Mutations in a nanobody directed at a DUF5680 domain-containing protein

The target was a bacterial DUF5680 domain-containing protein.

Target sequence: MKGLRDFLLESNRAGYAGGDEKTWTREDDRSWTITFEDGAWKSHDNFFGGEPYGGRTVVFLAGIPVWMLVYYGWVDKSADPAKLYAVLKNALKRMPAEAPYRGPGRYEEDPFVYANTWEGALERFSGREEILEGSSLVYRADYAGGWVDKREAV

Starting nanobody, numbered sequentially along the chain: QVQLVESGGGLVQAGGSLRLSCAASERTENIIGMGWFRQAPGKEREFVAAISSRGGRTDYADSVKGRFTISRDNNKNTISLQMNSLKPEDTAVYYCAAFEYSDSDDNPDIYFHWGQGTQVTVSS

Predicted starting complex, target first:
């Protein structure tokens, strides 16, 4: 049976970066939901936007919430969001196994350079991804996540 | 390391019932839940049902919904799977599993612990 790391890589191939938008659910609050299931594993990604955008993914094991990722991103006013999101999707398709949060540490699609810097590990992490066009910052997102609901609080 | 012991497998005619049990040797704070998986000859091990350590939440594979019921007994270290309306397609080795957070700094992940398996055979 696969662990969380392998499920995140699989889910990424089926989700936003590699998936079919026809399977997305439009919620009454104007958010979008993307789900993916494999055996006991399920991911639930819900986000708002357009541009700027923000949301969260929760991973469930056997109906139990175990992990999450929260994120918020924007595209500079000088740049076209559709163009930058296309570059972002290509970077996300290259998600690294050692840090299965967003894209790789670096991805180039001339004239754009995607860069991703993170701290921590699967249990608790944070990071920032950016796209530069030449020397100009045209996209940034911040993210954080880790285990969730591991123990009682009250 | 937690040890899991299954019991209750056997041979039953189609339409019949069986009840599986699984006892865990210990309970740890890192156990997310326990459940059942099954593996038929020549097939991959597949999810059947699970119950969470906190709150008793349950989940089932679509192929068994409405026929199988997972529960936890009073001591909370034992789970059971009531299998009703059994079909030949339910024939498999049934494995108890426990799901656990890794507290290790080396490679944090979620790991599975497995029992030895118990054979369920459903004759047509």
């Amino acid at each position: 049976m696969k662990g969380l790391r392998d499920f995140l890589l699989e889910s990424n191939r089926a989700g936003y970066a590699g998936g079919d938008e026809k399977t997305w659910t439009r919620e009454d609050d104007r958010s979008w939901t993307i789900t993916f299931e494999d055996g006991a594993w399920k991911s639930h990604d819900n986000f708002f936007g357009g541009e700027p955008y923000g949301g969260r993914t929760v991973v469930f094991l056997a109906g139990i919430p175990v992990w999450m990722l929260v994120y918020y991103g924007w595209v500079d006013k000088s740049a076209d969001p559709a163009k930058l999101y296309a570059v972002l999707k290509n970077a996300l398709k290259r998600m690294p196994a050692e840090a299965p949060y967003r894209g790789p540490g670096r991805y180039e699609e001339d004239p754009f350079v995607y860069a991703n810097t993170w701290e921590g590990a699967l249990e608790r992490f944070s990071g920032r991804e950016e796209i530069l066009e030449g020397s100009s910052l045209v996209y940034r997102a911040d993210y954080a996540g880790g285990w969730v609901d591991k123990r009682e609080a009250v | 390391q937690v040890q899991l012991v299954e019991s209750g497998g056997g041979l039953v005619q189609a339409g019949g019932s069986l009840r599986l049990s699984c006892a865990a040797s210990e309970r740890t704070e890192n156990i997310i839940g326990m459940g059942w998986f099954r593996q038929a000859p020549g097939k991959e091990r597949e999810f059947v049902a699970a119950i969470s350590s906190r709150g008793g939440r349950t989940d089932y594979a679509d192929s068994v919904k409405g026929r199988f019921t997972i529960s936890r007994d009073n001591n909370k270290n034992t789970i059971s799977l009531q299998m009703n309306s059994l079909k030949p397609e339910d024939t498999a080795v049934y494995y108890c599993a426990a799901f656990e957070y890794s507290d290790s700094d080396d490679n944090p992940d979620i790991y599975f612990h497995w029992g030895q398996g118990t054979q369920v055979t459903v004759s047509s």

No affinities were measured; all structures and binding outcomes described here are computed predictions.

1. The first step, F112N, replaced a CDR3 phenylalanine that lay against target M1, W41 and L61. In this variant, the predicted interaction with the target was weakened. Asparagine only grazed these residues and target K2, although binder I110 gained a backbone hydrogen bond with target L4. A small polar amide was probably a poor substitute for a ring on this hydrophobic patch.

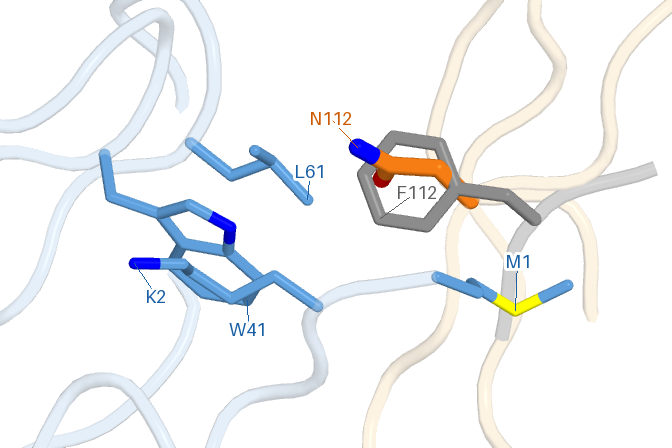
F112N beside target M1, K2, W41 and L61, with the old side chain gray, the new one orange and target residues blue. Only one of the repeated predictions is pictured each time, with dashes for its possible hydrogen bonds; only those that persist from model to model count as bonds in the text.

2. N30E+S52V+I110W altered all three binder loops: N30 had hydrogen-bonded to target K150, S52 had touched target I64, and I110 had sat among target L4, W41, V66 and W147. The combination greatly weakened predicted binding. No reliable pose emerged. Tryptophan may have been too bulky for the isoleucine's site, but its effect was not isolated.

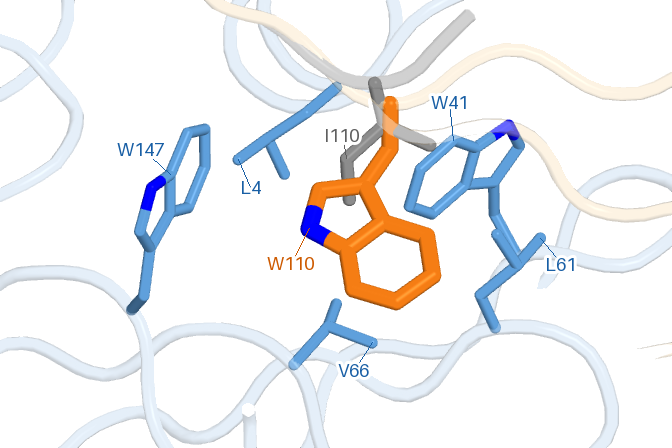
I110W with target L4, W41, L61, V66 and W147.

3. N30E alone changed the CDR1 asparagine that hydrogen-bonded to target K150. As for its consequences, predicted binding held, and the running best was unchanged. Glutamate formed a salt bridge with the same lysine, perhaps repaying little more than the cost of desolvating the charges. This suggested that the loss in step 2 involved one or both of the other mutations.

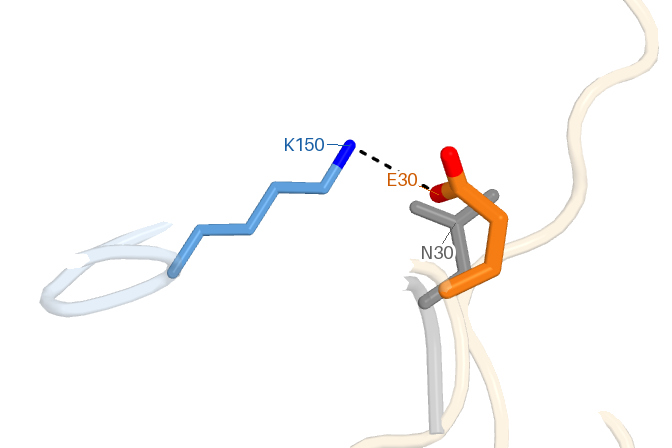
N30E with target K150.

4. D109L removed a CDR3 aspartate that rested on target G3 and L4 and hydrogen-bonded to the backbone of L4 and R5. For this binder, the mutation severely hindered predicted binding. Leucine lay against target L122 and W147 instead, and binder N30 and N107 lost their hydrogen bonds. The carboxylate had probably anchored the loop to backbone amides, which a hydrocarbon side chain cannot do.

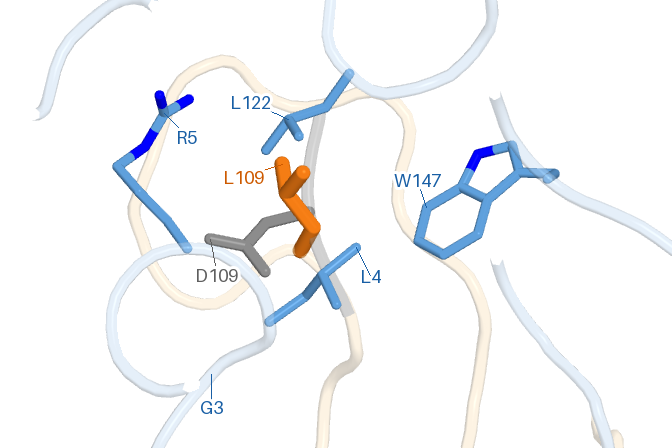
D109L with target G3, L4, R5, L122 and W147.

5. R54M+Y101I+D105Y spanned CDR2 and CDR3. Binder R54 had formed salt bridges with target D149 and E152, Y101 had contacted target V66, W147 and K150, and D105 had no stable partner. Next to the running best, the variant was predicted to bind far worse. It could not be placed confidently on the target, so loss of the arginine's charge pairs remained only one possible cause.

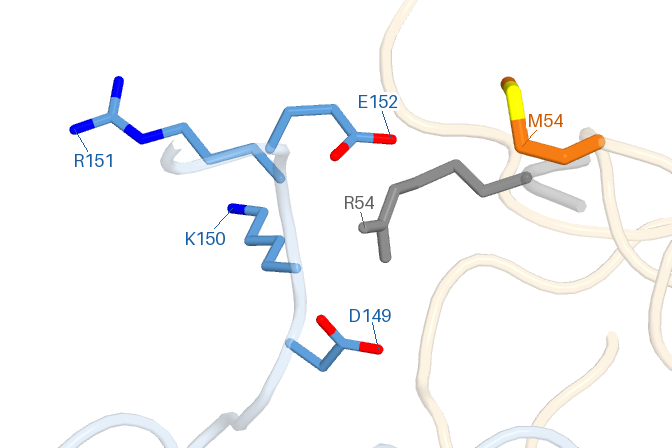
R54M, with the variant laid onto the earlier design's pose, beside target D149, K150, R151 and E152.

6. R54H+D59V+Y101D replaced the same arginine and tyrosine, together with CDR2 residue D59, which touched target A62. The modelled interaction was weakened in this variant. Histidine hydrogen-bonded to target D149 and E152, valine met target G63, and the new aspartate paired with target K150, which lost its bond to binder N30. Shedding positive charge near two target carboxylates may have outweighed the new contacts, though no mutation could be singled out.

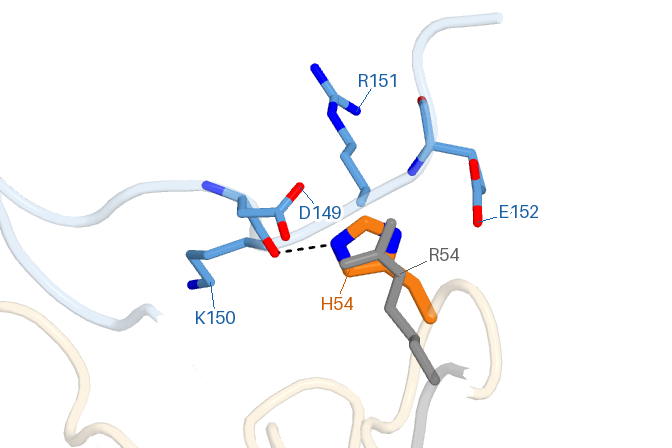
R54H with target D149, K150, R151 and E152.

7. F112W enlarged the binder ring that contacted target M1, W41 and L61. It had no appreciable effect on predicted binding and was not retained. Tryptophan kept the contacts with target M1 and L61, lost that with W41, and hydrogen-bonded to the backbone of K2. Taken with step 1, this suggested that a large aromatic group suited the site.

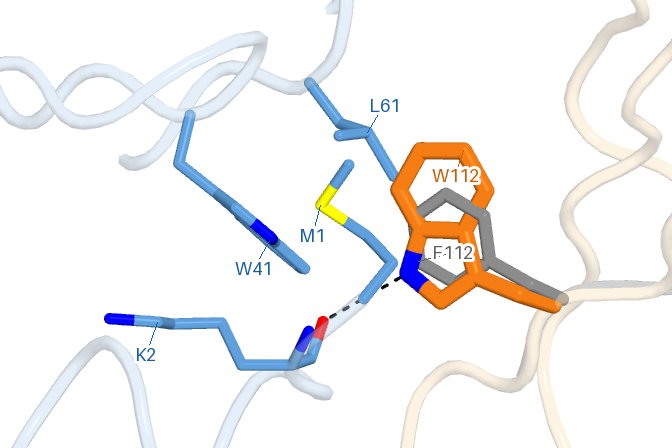
F112W with target M1, K2, W41 and L61.

8. Y101L exchanged the CDR3 tyrosine lying on target V66, W147 and K150 for an aliphatic residue. The computed consequence was that binding held, and the starting design remained the running best. Leucine still reached target W147 and K150, though not V66, so the aromatic ring and its hydroxyl appeared dispensable.

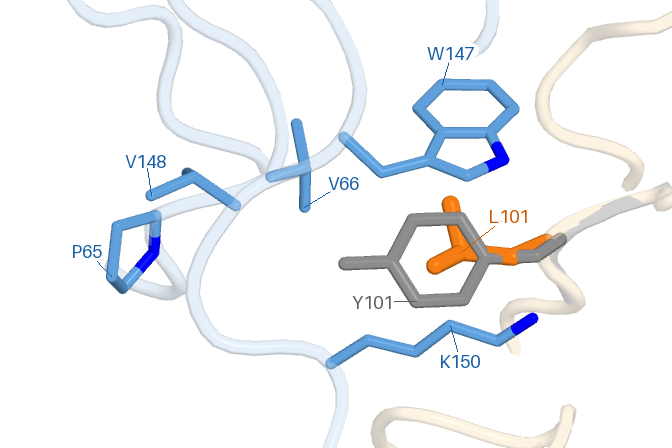
Y101L with target P65, V66, W147, V148 and K150.

9. In A50I+P108A+F112V, binder A50 had brushed target A62, P108 had contacted target E123, and F112 had covered its hydrophobic patch. Together the mutations hindered predicted binding. Isoleucine pressed more closely on target A62, and alanine kept target E123 while adding a backbone hydrogen bond to R5, but valine scarcely reached target M1. Lost aromatic packing was a plausible cause, although the bond between binder N107 and target R5 also disappeared.

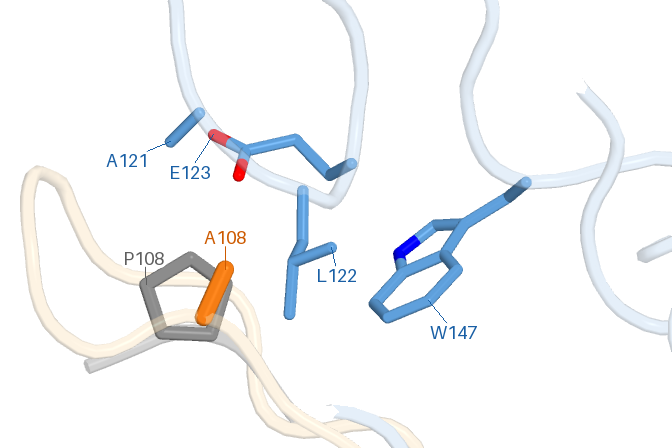
P108A with target A121, L122, E123 and W147.

10. G33A+A50R+F112S changed that phenylalanine again, along with binder residues in slight contact with target I64 and A62, respectively. Compared with the running best, the variant was expected to bind far worse. Alanine still only skimmed target I64, while arginine settled against it. Serine touched target L61 and made a backbone hydrogen bond with K2, but gave up M1 and W41. The result fitted a need for bulk at binder position 112, without excluding harm from the other mutations.

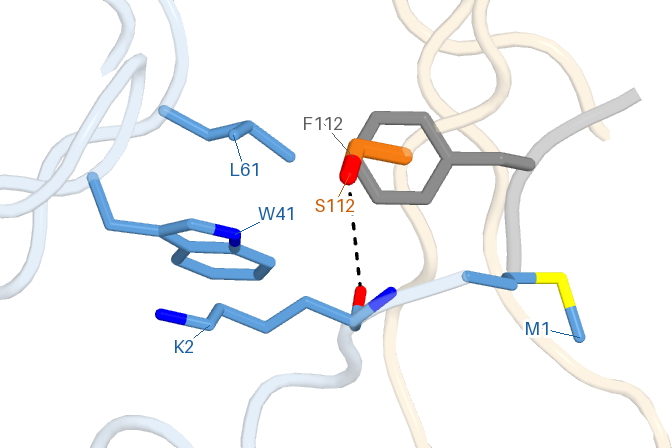
F112S with target M1, K2, W41 and L61.

11. R57Y+Y101R+S102D replaced a CDR2 arginine that grazed target G63 and P65, the tyrosine on target V66, W147 and K150, and a serine without steady contacts. In this variant, the predicted interaction was strengthened, and it became the running best. Binder Y57 lay across target I64, P65, D149 and E152 and hydrogen-bonded to D149, while R101 retained target W147 and K150, and D102 barely reached the target. Binder R54 lost its bonds to target D149, but S52 and the backbone of R54, G56 and Y57 now hydrogen-bonded to target E152. The tyrosine may have helped seat CDR2 around this glutamate, although it was never tested alone.

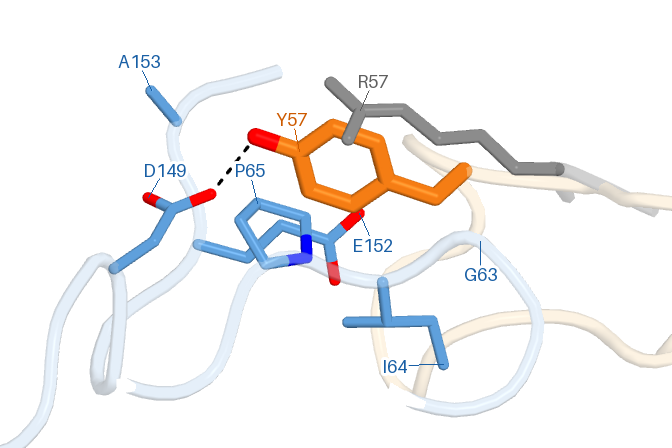
R57Y with target G63, I64, P65, D149, E152 and A153.

12. D103G removed a CDR3 side chain that, in the new running best, hydrogen-bonded to target W147 and formed a salt bridge with target K150. The mutation improved predicted binding and was carried forward. Glycine only brushed target E123. In CDR2, the backbone of S53 and G55 gained hydrogen bonds to target E152, while that of Y57 lost its own. The local contacts did not explain the gain; added flexibility may have let the binder settle more favorably.

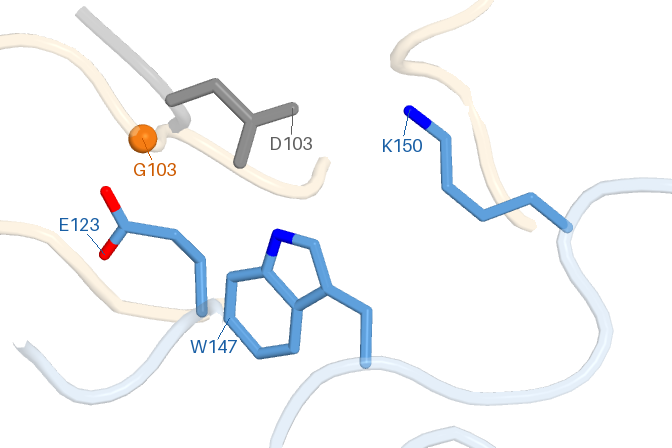
D103G with target E123, W147 and K150.

13. M34R+G55D+Y57G changed a CDR1 methionine without stable target contacts, a glycine whose backbone bonded to target E152, and the tyrosine spanning target I64, P65, D149 and E152. The predicted consequence was that binding worsened. None of the new residues engaged the target steadily, and binder S52 and S53 lost their bonds to target E152, although R54 regained target D149. Removal of the ring and an added negative charge near the glutamate could both have contributed.

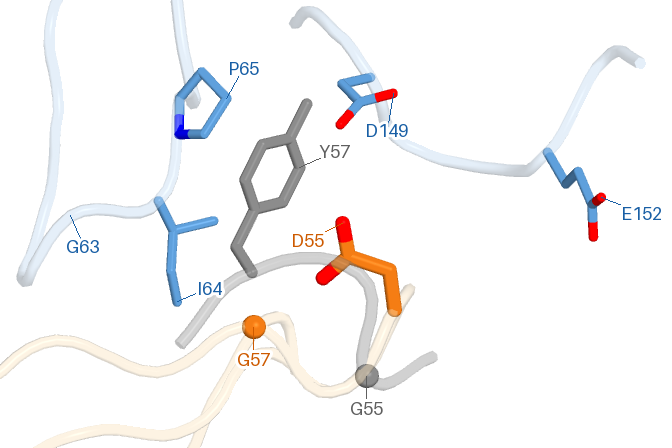
Y57G+G55D with target G63, I64, P65, D149 and E152.

14. R54Y+G55S+G56S replaced consecutive CDR2 residues whose backbone hydrogen-bonded to target E152. For this binder, the mutations greatly hindered modelled binding. Tyrosine lay against target D149 and K150 and bonded to the former's backbone, the serines made little or no contact, and none kept its bond to the glutamate. The glycines may have permitted a turn that serine adopts less readily, though the arginine was lost at the same time.

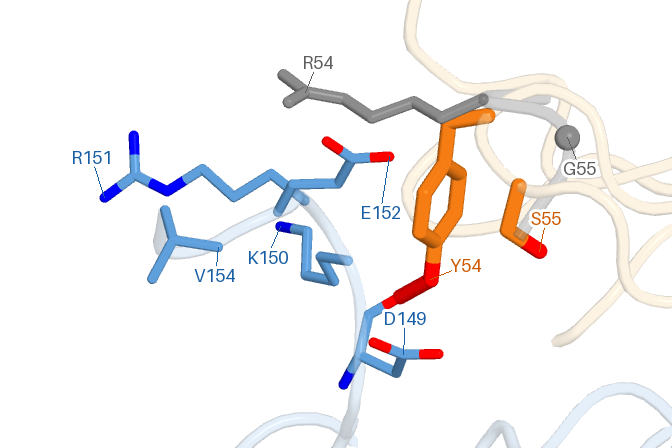
R54Y+G55S with target D149, K150, R151, E152 and V154.

15. In I32L+G33T+R54L, binder I32 had rested on target I64 and V66, G33 had grazed target I64, and R54 had contacted target R151 and E152. Relative to the running best, the variant was predicted to bind far worse. Binder L54 kept its backbone bond to target E152 and T33 met target I64, but L32 had no steady contact, and F99 lost target I64. Altered shape in CDR1 may have disturbed the surrounding hydrophobic packing.

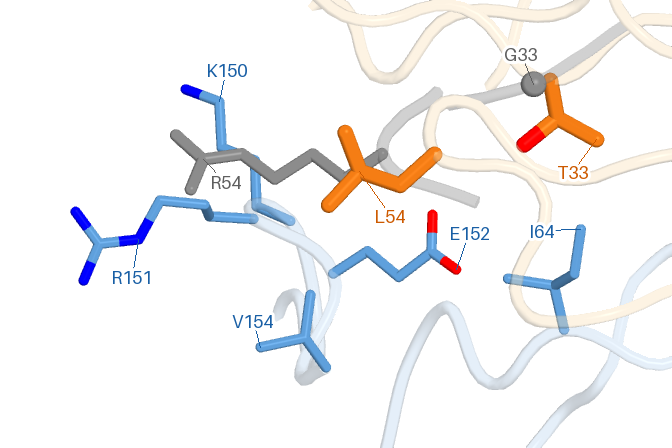
R54L+G33T with target I64, K150, R151, E152 and V154.

16. E29S+G33A+D102N changed the binder glycine beside target I64 and two acidic residues lacking stable contacts. In this variant, the computed interaction was greatly weakened. Serine made no steady contact, alanine only skimmed target I64, and asparagine brushed target W147, while binder I32 and F99 both lost target I64. Even a methyl group at position 33 may have been disruptive: every variant replacing that glycine fared far worse, although each carried other mutations.

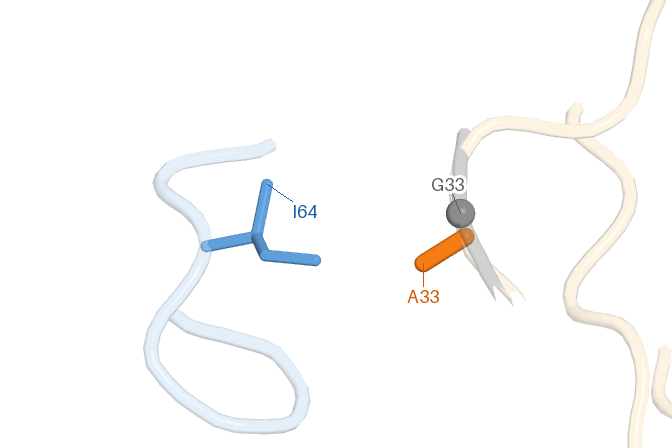
G33A with target I64.

The best design overall came from step 12. It carried R57Y+Y101R+S102D+D103G and was predicted to bind better than the start, with a confidently modelled interface.

Final sequence: QVQLVESGGGLVQAGGSLRLSCAASERTENIIGMGWFRQAPGKEREFVAAISSRGGYTDYADSVKGRFTISRDNNKNTISLQMNSLKPEDTAVYYCAAFERDGSDDNPDIYFHWGQGTQVTVSS

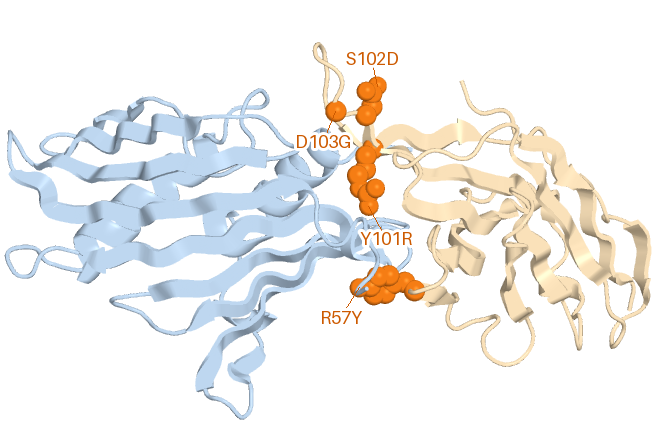
The final complex, with the target pale blue, the binder pale orange and the side chains that differ from the start shown as orange spheres.

The predictions favored a binder combining hydrophobic packing with two polar anchors. The packing came from a large aromatic residue at position 112 against target M1 and L61, isoleucine at 110 among target L4, W41, V66 and W147, and I32 and F99 around target I64, supported by framework residues F37, F47 and W114. One anchor was binder D109, bonded to the backbone of target L4 and R5. The other was CDR2, with S52 and the backbone of residues 53 to 56 holding target E152, and tyrosine at 57 alongside. Binder position 30 tolerated glutamate, position 101 did not need a ring, and position 103 favored glycine over aspartate. The predictions argued against leucine at 109 and small side chains at 112 and, on the weaker evidence of combined mutations, against enlarging I110 or replacing R54 or the glycines at 33, 55 and 56.